Substitutions in a nanobody against a Mycosphaerellales cupin

A phenylalanine near the target's C-terminus stood out at this site, surrounded in the starting model by the nanobody's CDR3 and a framework tryptophan. The target was a Cupin 2 conserved barrel domain-containing protein from Mycosphaerellales. All structures and binding effects here were computed predictions, not measurements.

Target sequence: MSHYITTHDAKGQSVYSNKTPTEPHTHLIPGGTLEILYSSHQFPPSLSTEADIDQYAHDRTHIMEGGICPPHGTAAAIVSFEPNAASVWHRTMSLDVMVILEGVTEAHLEGGEVRILKAGDSMVQRGTMHLWKNVTPGDGWAKAVAFASAIQQPFEIAGKTLGTEFKM

Starting nanobody: QLQLVETGGGLVKPGGSLRLSCVVSGFDVRNFHMAWVRQAPGKELEWVSDIKTDDGTIYYADSVKGRFTISTDNAKNTLYLQMSSLKPEDTAVYYCARIDEFFAGAEFYWGQGTQVTVSS

The two are predicted to dock like this:
Amino acid sequence: MSHYITTHDAKGQSVYSNKTPTEPHTHLIPGGTLEILYSSHQFPPSLSTEADIDQYAHDRTHIMEGGICPPHGTAAAIVSFEPNAASVWHRTMSLDVMVILEGVTEAHLEGGEVRILKAGDSMVQRGTMHLWKNVTPGDGWAKAVAFASAIQQPFEIAGKTLGTEFKM
Amino acid sequence: QLQLVETGGGLVKPGGSLRLSCVVSGFDVRNFHMAWVRQAPGKELEWVSDIKTDDGTIYYADSVKGRFTISTDNAKNTLYLQMSSLKPEDTAVYYCARIDEFFAGAEFYWGQGTQVTVSS
């Protein structure tokens, strides 16, 4: 998979950046792989210098540091799911937009509701406890792109303060 | 070699206080999302509190909010849980954890746990 970043030269003309490889870094994770496409540590991002590219050049190979979504910023990633893989139940403190690129997935919510997503389908997770499951026929892989934005905290729902949580 | 070692548990009367410590080696506690998780007898794991590295954002479960305080001492590479106004319901094994979160799941690195018993 190819990955390109655009920037400006000294004359202010649009060019391609050479600060990062043209292939994303692939992280092996439980149940699949993760590739960070971009990360920004502030919103709105400042693009008048290349400080954002320099930060991404670090983040792309250091996902274990600082988590997935910067606390005042954004992240974008490709997630690939092994055949029959299921995530743990989890909540992330972010607004996530996820689009299925290939395969078939189930998205499960706490009340027992399930939605099936195929290529081209999308989901917005609004800090909800959820579980993803790859249900692609024929022991196939599934793949999605995810965009995460930090949310304001405290995050209060129905009189409770919610935070990062996993059900193990 | 990555290690998390919890200490500071014990027997305490209701209303008492304890400070749990988690000494970390093999990584810098300030660079990772760290948590306290507990398991009461016969119960599932319960998320107690966590602290995020980049902005120091802290979360507390509603059951402990106002009574427990999470903190770090980066010079000693140590995570703390200060517990006060302890209740019998706080009786559990308390684990220190490092959390590596991914969109498709998470990986957890645990200590051995330390027992906290709150009883008359």

Numbering runs sequentially along each chain rather than by an antibody scheme. Each variant was built on the baseline, meaning the best design so far, and every substitution was in the nanobody.

The first variant, E101I, changed a CDR3 glutamate that rested against target Phe166. As a result, some predicted affinity was lost. The variant could not be placed confidently, so no contacts explained the loss, and the starting design remained the baseline.

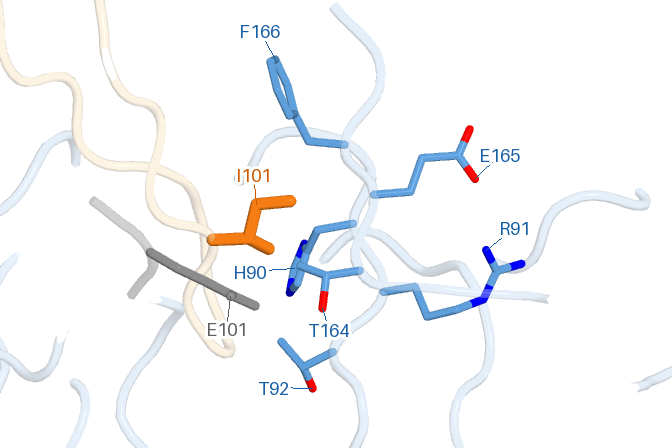
E101I near target Thr92 and Phe166, with the old side chain gray, the new one orange and target residues blue. Dashes in these pictures mark polar contacts in a single prediction; only those that persist from model to model count as bonds in the text.

The next variant combined D55E, T57S and F102W. In CDR2, Asp55 touched target Pro71 and Thr57 grazed Gln153, while Phe102 in CDR3 lay against target Ile29, Pro30, Leu34 and Met64. The prediction classed the set as affinity-reducing. No reliable pose emerged. Tryptophan may have been too bulky for that patch, but its effect could not be separated from the others.

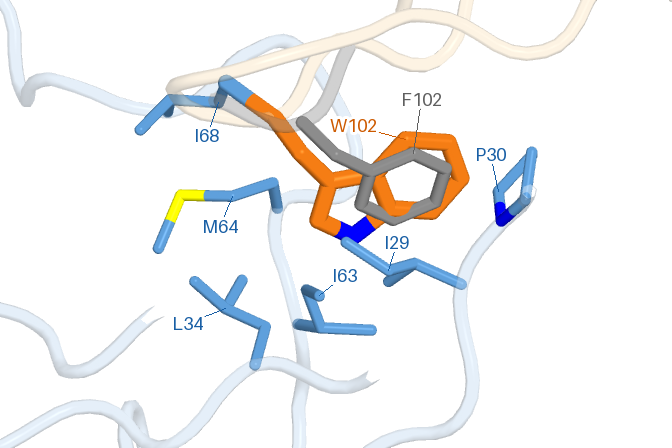
F102W among target Ile29, Pro30, Leu34 and Met64.

A106L enlarged a CDR3 alanine that touched target Phe166. The complex was predicted to bind less tightly than the baseline. Its geometry was uncertain, so crowding by the branched leucine was only a guess.

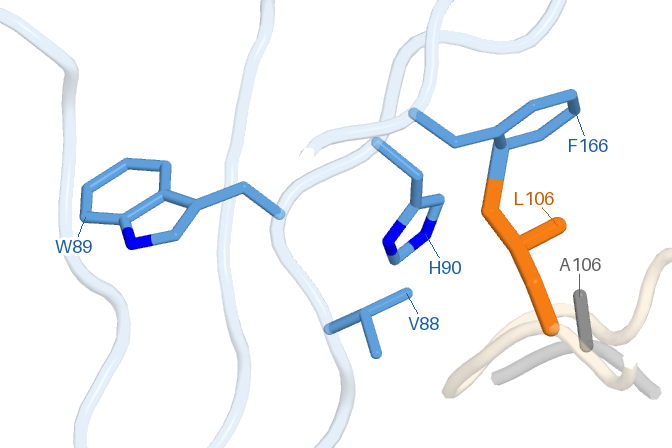
A106L beside target Val88, His90 and Phe166.

F108E put a carboxylate where a CDR3 ring had contacted target Phe166 and Met168. Its computed effect was to reduce binding. There was no trustworthy pose, although a charge would plausibly be a poor partner for those nonpolar side chains.

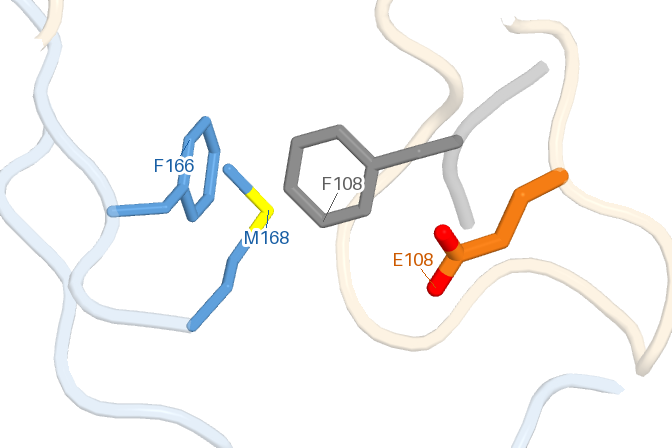
F108E laid onto the earlier design's pose, with target Phe166 and Met168.

F32Y and D55K were then tried with E101I. Phe32 in CDR1 had touched target Met64 and Glu65, while the nanobody's Asp55 and Glu101 met target Pro71 and Phe166, respectively. According to the model, the combination decreased binding. The pose was again unresolved and no single substitution could be blamed, so the starting design stayed in place.

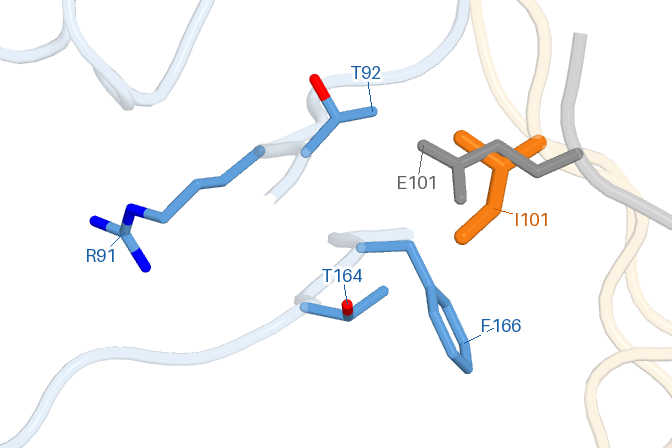
E101I with target Arg91, Thr92, Thr164 and Phe166.

G105F added a ring to a CDR3 glycine that only brushed target Ser87 and Val88. Against the baseline, its predicted binding was judged better. The new phenylalanine reached target Ile29, Pro30, Gly31, Val79, Phe81, Ala85 and Ser87. It probably filled a largely nonpolar hollow that glycine had left empty, and it was carried forward.

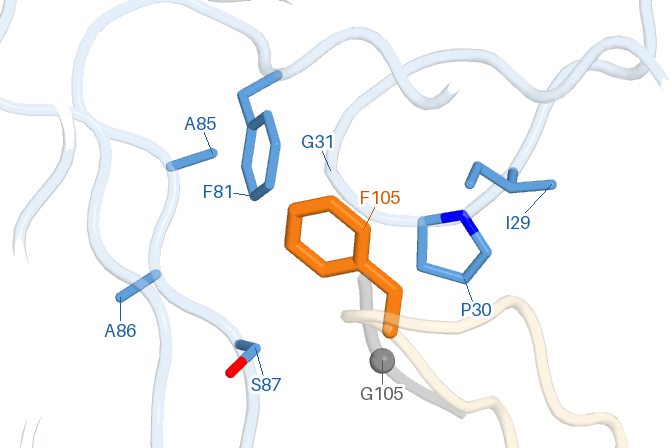
G105F among target Ile29, Pro30, Phe81 and Ser87.

D55Y replaced the CDR2 aspartate, which in this baseline touched target Pro71 and hydrogen-bonded to His72. With this substitution, predicted affinity was gained. The tyrosine lay against target His41, Pro70 and Pro71, although the hydrogen bond disappeared and the nanobody's Asp54 left Pro71. Aromatic rings stack well on proline, which may have outweighed those losses. Tyr55 joined the baseline.

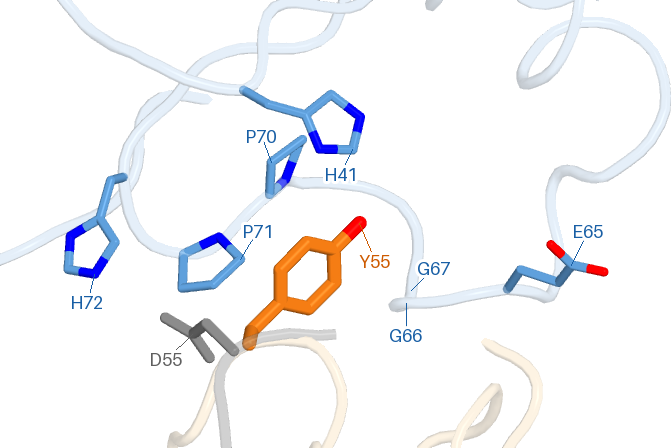
D55Y near target His41, Pro70, Pro71 and His72.

I99V, F103D and F105A came together in CDR3. Ile99 had touched target Phe166, and Phe105 occupied the hollow by target Phe81. Phe103 sat in a pocket of target Leu34, Ile68, Ala77, Val79, Ala146 and Ala148, its backbone hydrogen-bonded to His90. The variant was classed as strongly affinity-reducing in the prediction and was dropped. It gave no dependable pose. Burying a charge and removing a neighboring ring could both have been costly, but their shares were unknown.

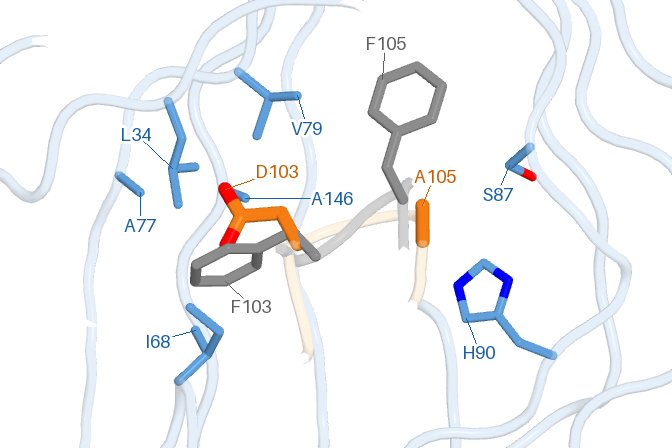
F103D and F105A laid onto the earlier design's pose, with target Ile68, Val79, Ser87 and His90.

Another variant joined H33Y, E101I and F102Y. His33 in CDR1 had touched target Thr164, Glu101 met target Phe166, and Phe102 covered target Ile29, Pro30, Leu34, Ile63 and Met64. This complex was modelled as binding more tightly than the baseline, and all three substitutions were kept.

Tyr33 retained target Thr164 and added Gly67, while Tyr102 held the old patch apart from Met64. Ile101 contacted target Ile68, Thr92 and Phe166 and formed a backbone-to-backbone hydrogen bond with Gly66. Elsewhere, the nanobody's Phe32, Asp50 and Lys52 gained contacts, Tyr55 and Tyr59 gave some up, and Trp47 lost a hydrogen bond to the target backbone. Since E101I had fared worse alone in the starting design, any benefit from it presumably depended on the surrounding substitutions.

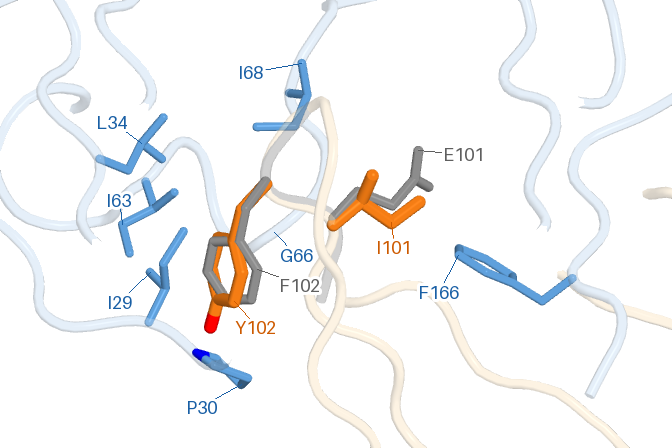
F102Y and E101I with target Ile29, Leu34, Gly66, Ile68 and Phe166.

D100L swapped out a CDR3 aspartate that leaned on target Gly66. What it did to predicted binding was reduce it. Leucine hardly reached Gly66, and the nanobody's Lys52 and Ile101 lost target Gly67 and Thr92, respectively. This glycine-rich loop probably offered little for a greasy side chain to grip.

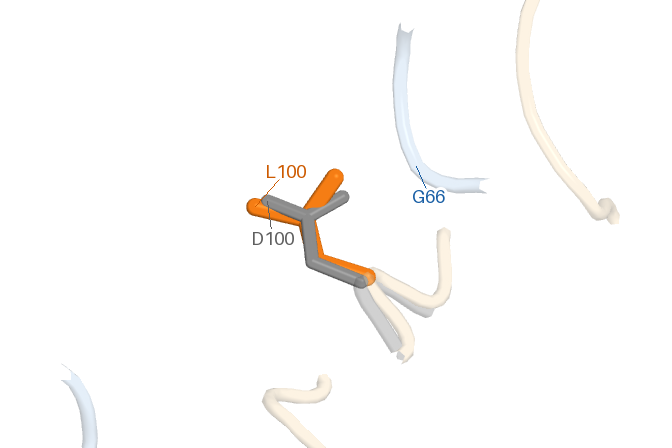
D100L beside target Gly66.

A104T altered a CDR3 alanine that nestled against target Phe81 and Trp132, with a hydrogen bond from its backbone to Ser87. In the structural model, the substitution decreased binding. Threonine kept both aromatic neighbors and added target Met98, but the hydrogen bond and several CDR2 contacts vanished. Its branching may have nudged the loop out of position.

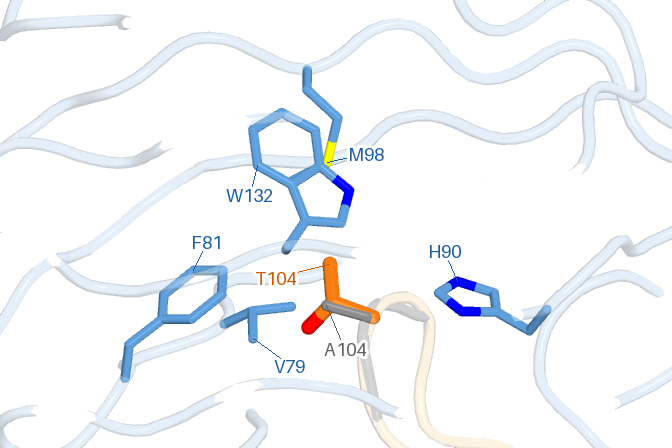
A104T among target Phe81, Met98 and Trp132.

F103T shortened the CDR3 residue now enclosed by target Ile68, Ala75, Ala77, Val79, Ala146 and Ala148. Compared with the baseline, its computed binding was judged far worse. Threonine preserved the backbone hydrogen bond to target His90 but reached only Ile68 and Val79 in the pocket. The nanobody's Tyr33, Lys52 and Tyr55 also lost target Gly67, with Lys52 moving to Gly66. An underfilled hydrophobic pocket was the likely cause.

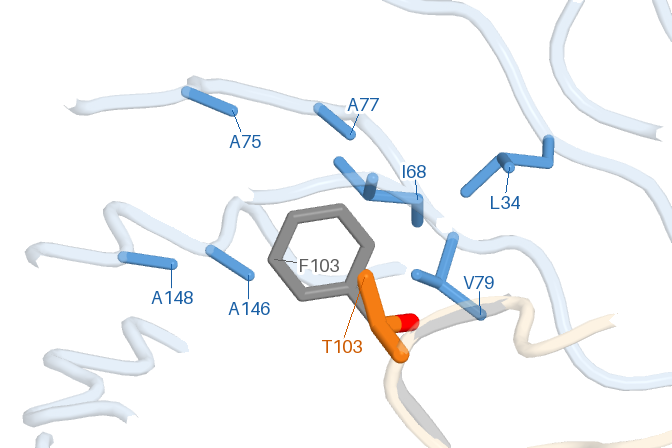
F103T with target Ile68, Ala77, Val79 and Ala146.

D28T, A104I and E107R were combined next. Asp28 in CDR1 had no steady partner, Ala104 sat against target Phe81 and Trp132, and Glu107 in CDR3 touched target Pro30. As a result of these substitutions, much predicted affinity was lost. Thr28 still had no steady partner and Arg107 still met Pro30. Ile104 added target Val79 but lacked the backbone bond to Ser87, and CDR1 and CDR2 lost touch with target Gly67. The resemblance to A104T suggested crowding, though the charge reversal could also have contributed.

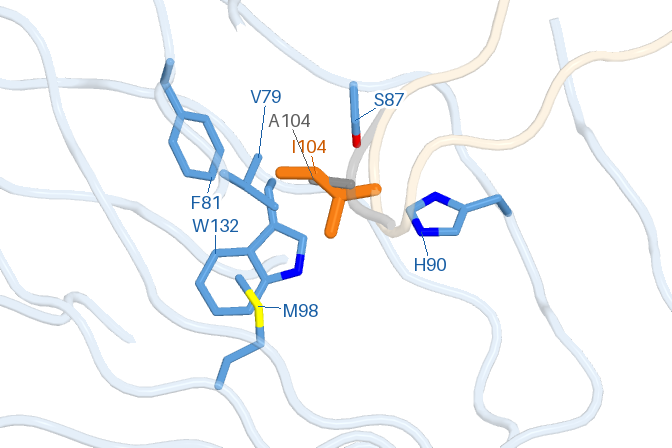
A104I near target Val79, Phe81, Ser87 and Trp132.

F103L exchanged the CDR3 ring in the target's alanine-lined pocket for an aliphatic side chain. The complex was expected to bind far less tightly than the baseline. Leucine kept the backbone bond to target His90 and touched Leu34, Ile68, Ala77, Val79 and Ala146, but missed Ala75 and Ala148. Contacts with target Gly67 and Thr92 were lost elsewhere. Hydrophobicity alone apparently could not replace phenylalanine's length and flat shape.

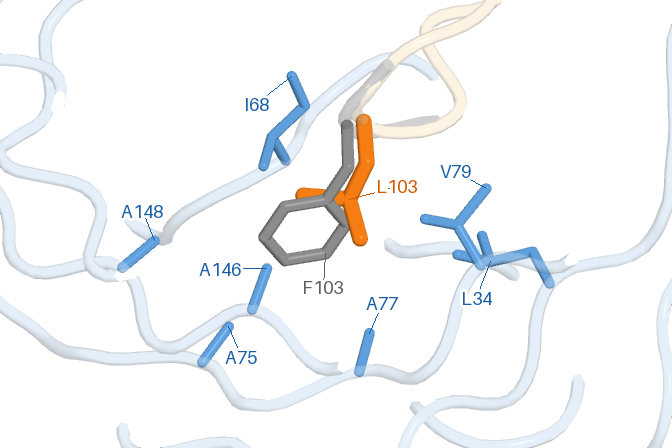
F103L among target Leu34, Ile68, Ala75 and Ala148.

D50Q, Y55W and A106M were applied together. In CDR2, Asp50 had touched target Thr164 and Tyr55 lay along Gly67, Cys69, Pro70 and Pro71, while Ala106 in CDR3 met target Phe166. The computed classification was affinity-reducing. Gln50 hydrogen-bonded to the backbone of target Thr164, Trp55 kept tyrosine's partners, and Met106 added target His90. However, the nanobody's Tyr33, Trp47 and Lys52 lost target Thr164, Glu165 and Gly67, respectively. The larger side chains may together have displaced their neighbors.

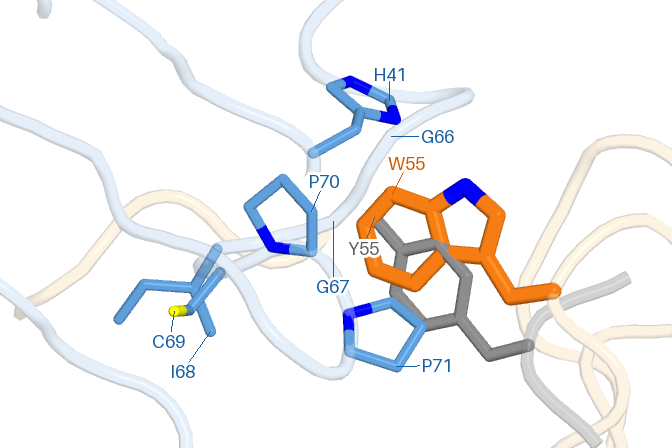
Y55W along target Gly67, Cys69, Pro70 and Pro71.

D100Q put a neutral amide in place of the CDR3 aspartate beside target Gly66. Relative to the baseline, its modelled effect was weaker binding. Glutamine stayed against Gly66 and even hydrogen-bonded to its backbone, so the contacts did not explain the result.

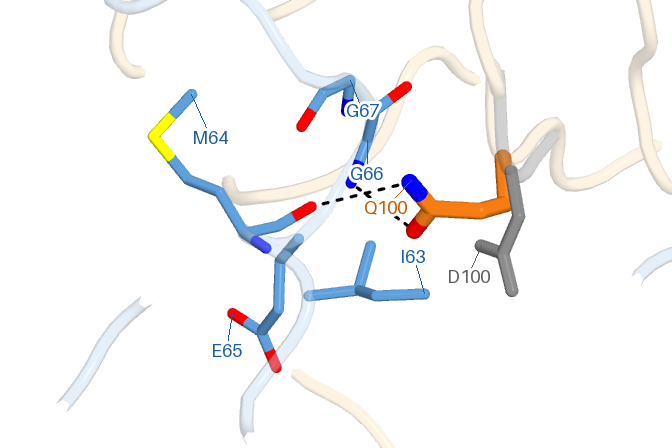
D100Q near target Glu65, Gly66 and Gly67.

The best design overall carried H33Y, D55Y, E101I, F102Y and G105F. Its predicted binding was far better than the starting nanobody's, with moderate confidence in the modelled interface.

Final nanobody: QLQLVETGGGLVKPGGSLRLSCVVSGFDVRNFYMAWVRQAPGKELEWVSDIKTDYGTIYYADSVKGRFTISTDNAKNTLYLQMSSLKPEDTAVYYCARIDIYFAFAEFYWGQGTQVTVSS

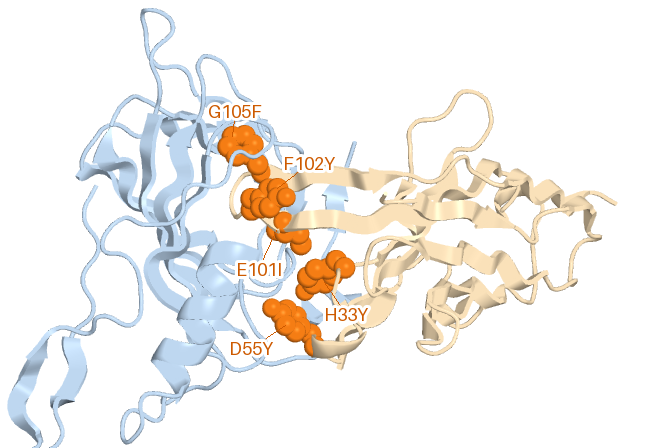
The whole final complex, with the target pale blue, the nanobody pale orange and side chains that differ from the start as orange spheres.

The predictions favored a hydrophobic CDR3 shaped closely to the target. Phe103 filled the pocket around target Ile68, Val79 and Ala146, and Phe105 covered the hollow by target Ile29 and Phe81. Between them, a small Ala104 kept its backbone bond to target Ser87. Tyr55 in CDR2 suited the target's Pro70 and Pro71, while the nanobody's Tyr33, Ile101 and Tyr102 were supported only as a group. Its nonpolar Trp47, Ile99, Ala106, Phe108 and Trp110 enclosed target Phe166 and Met168.

On the nanobody, the predictions argued against smaller or polar residues at 103, branched ones at 104, leucine at 106, an acid at 108, and leucine or glutamine in place of Asp100. They favored added aromatic bulk at 105 and 55, but an extra contact or hydrogen bond elsewhere was not enough to improve predicted binding.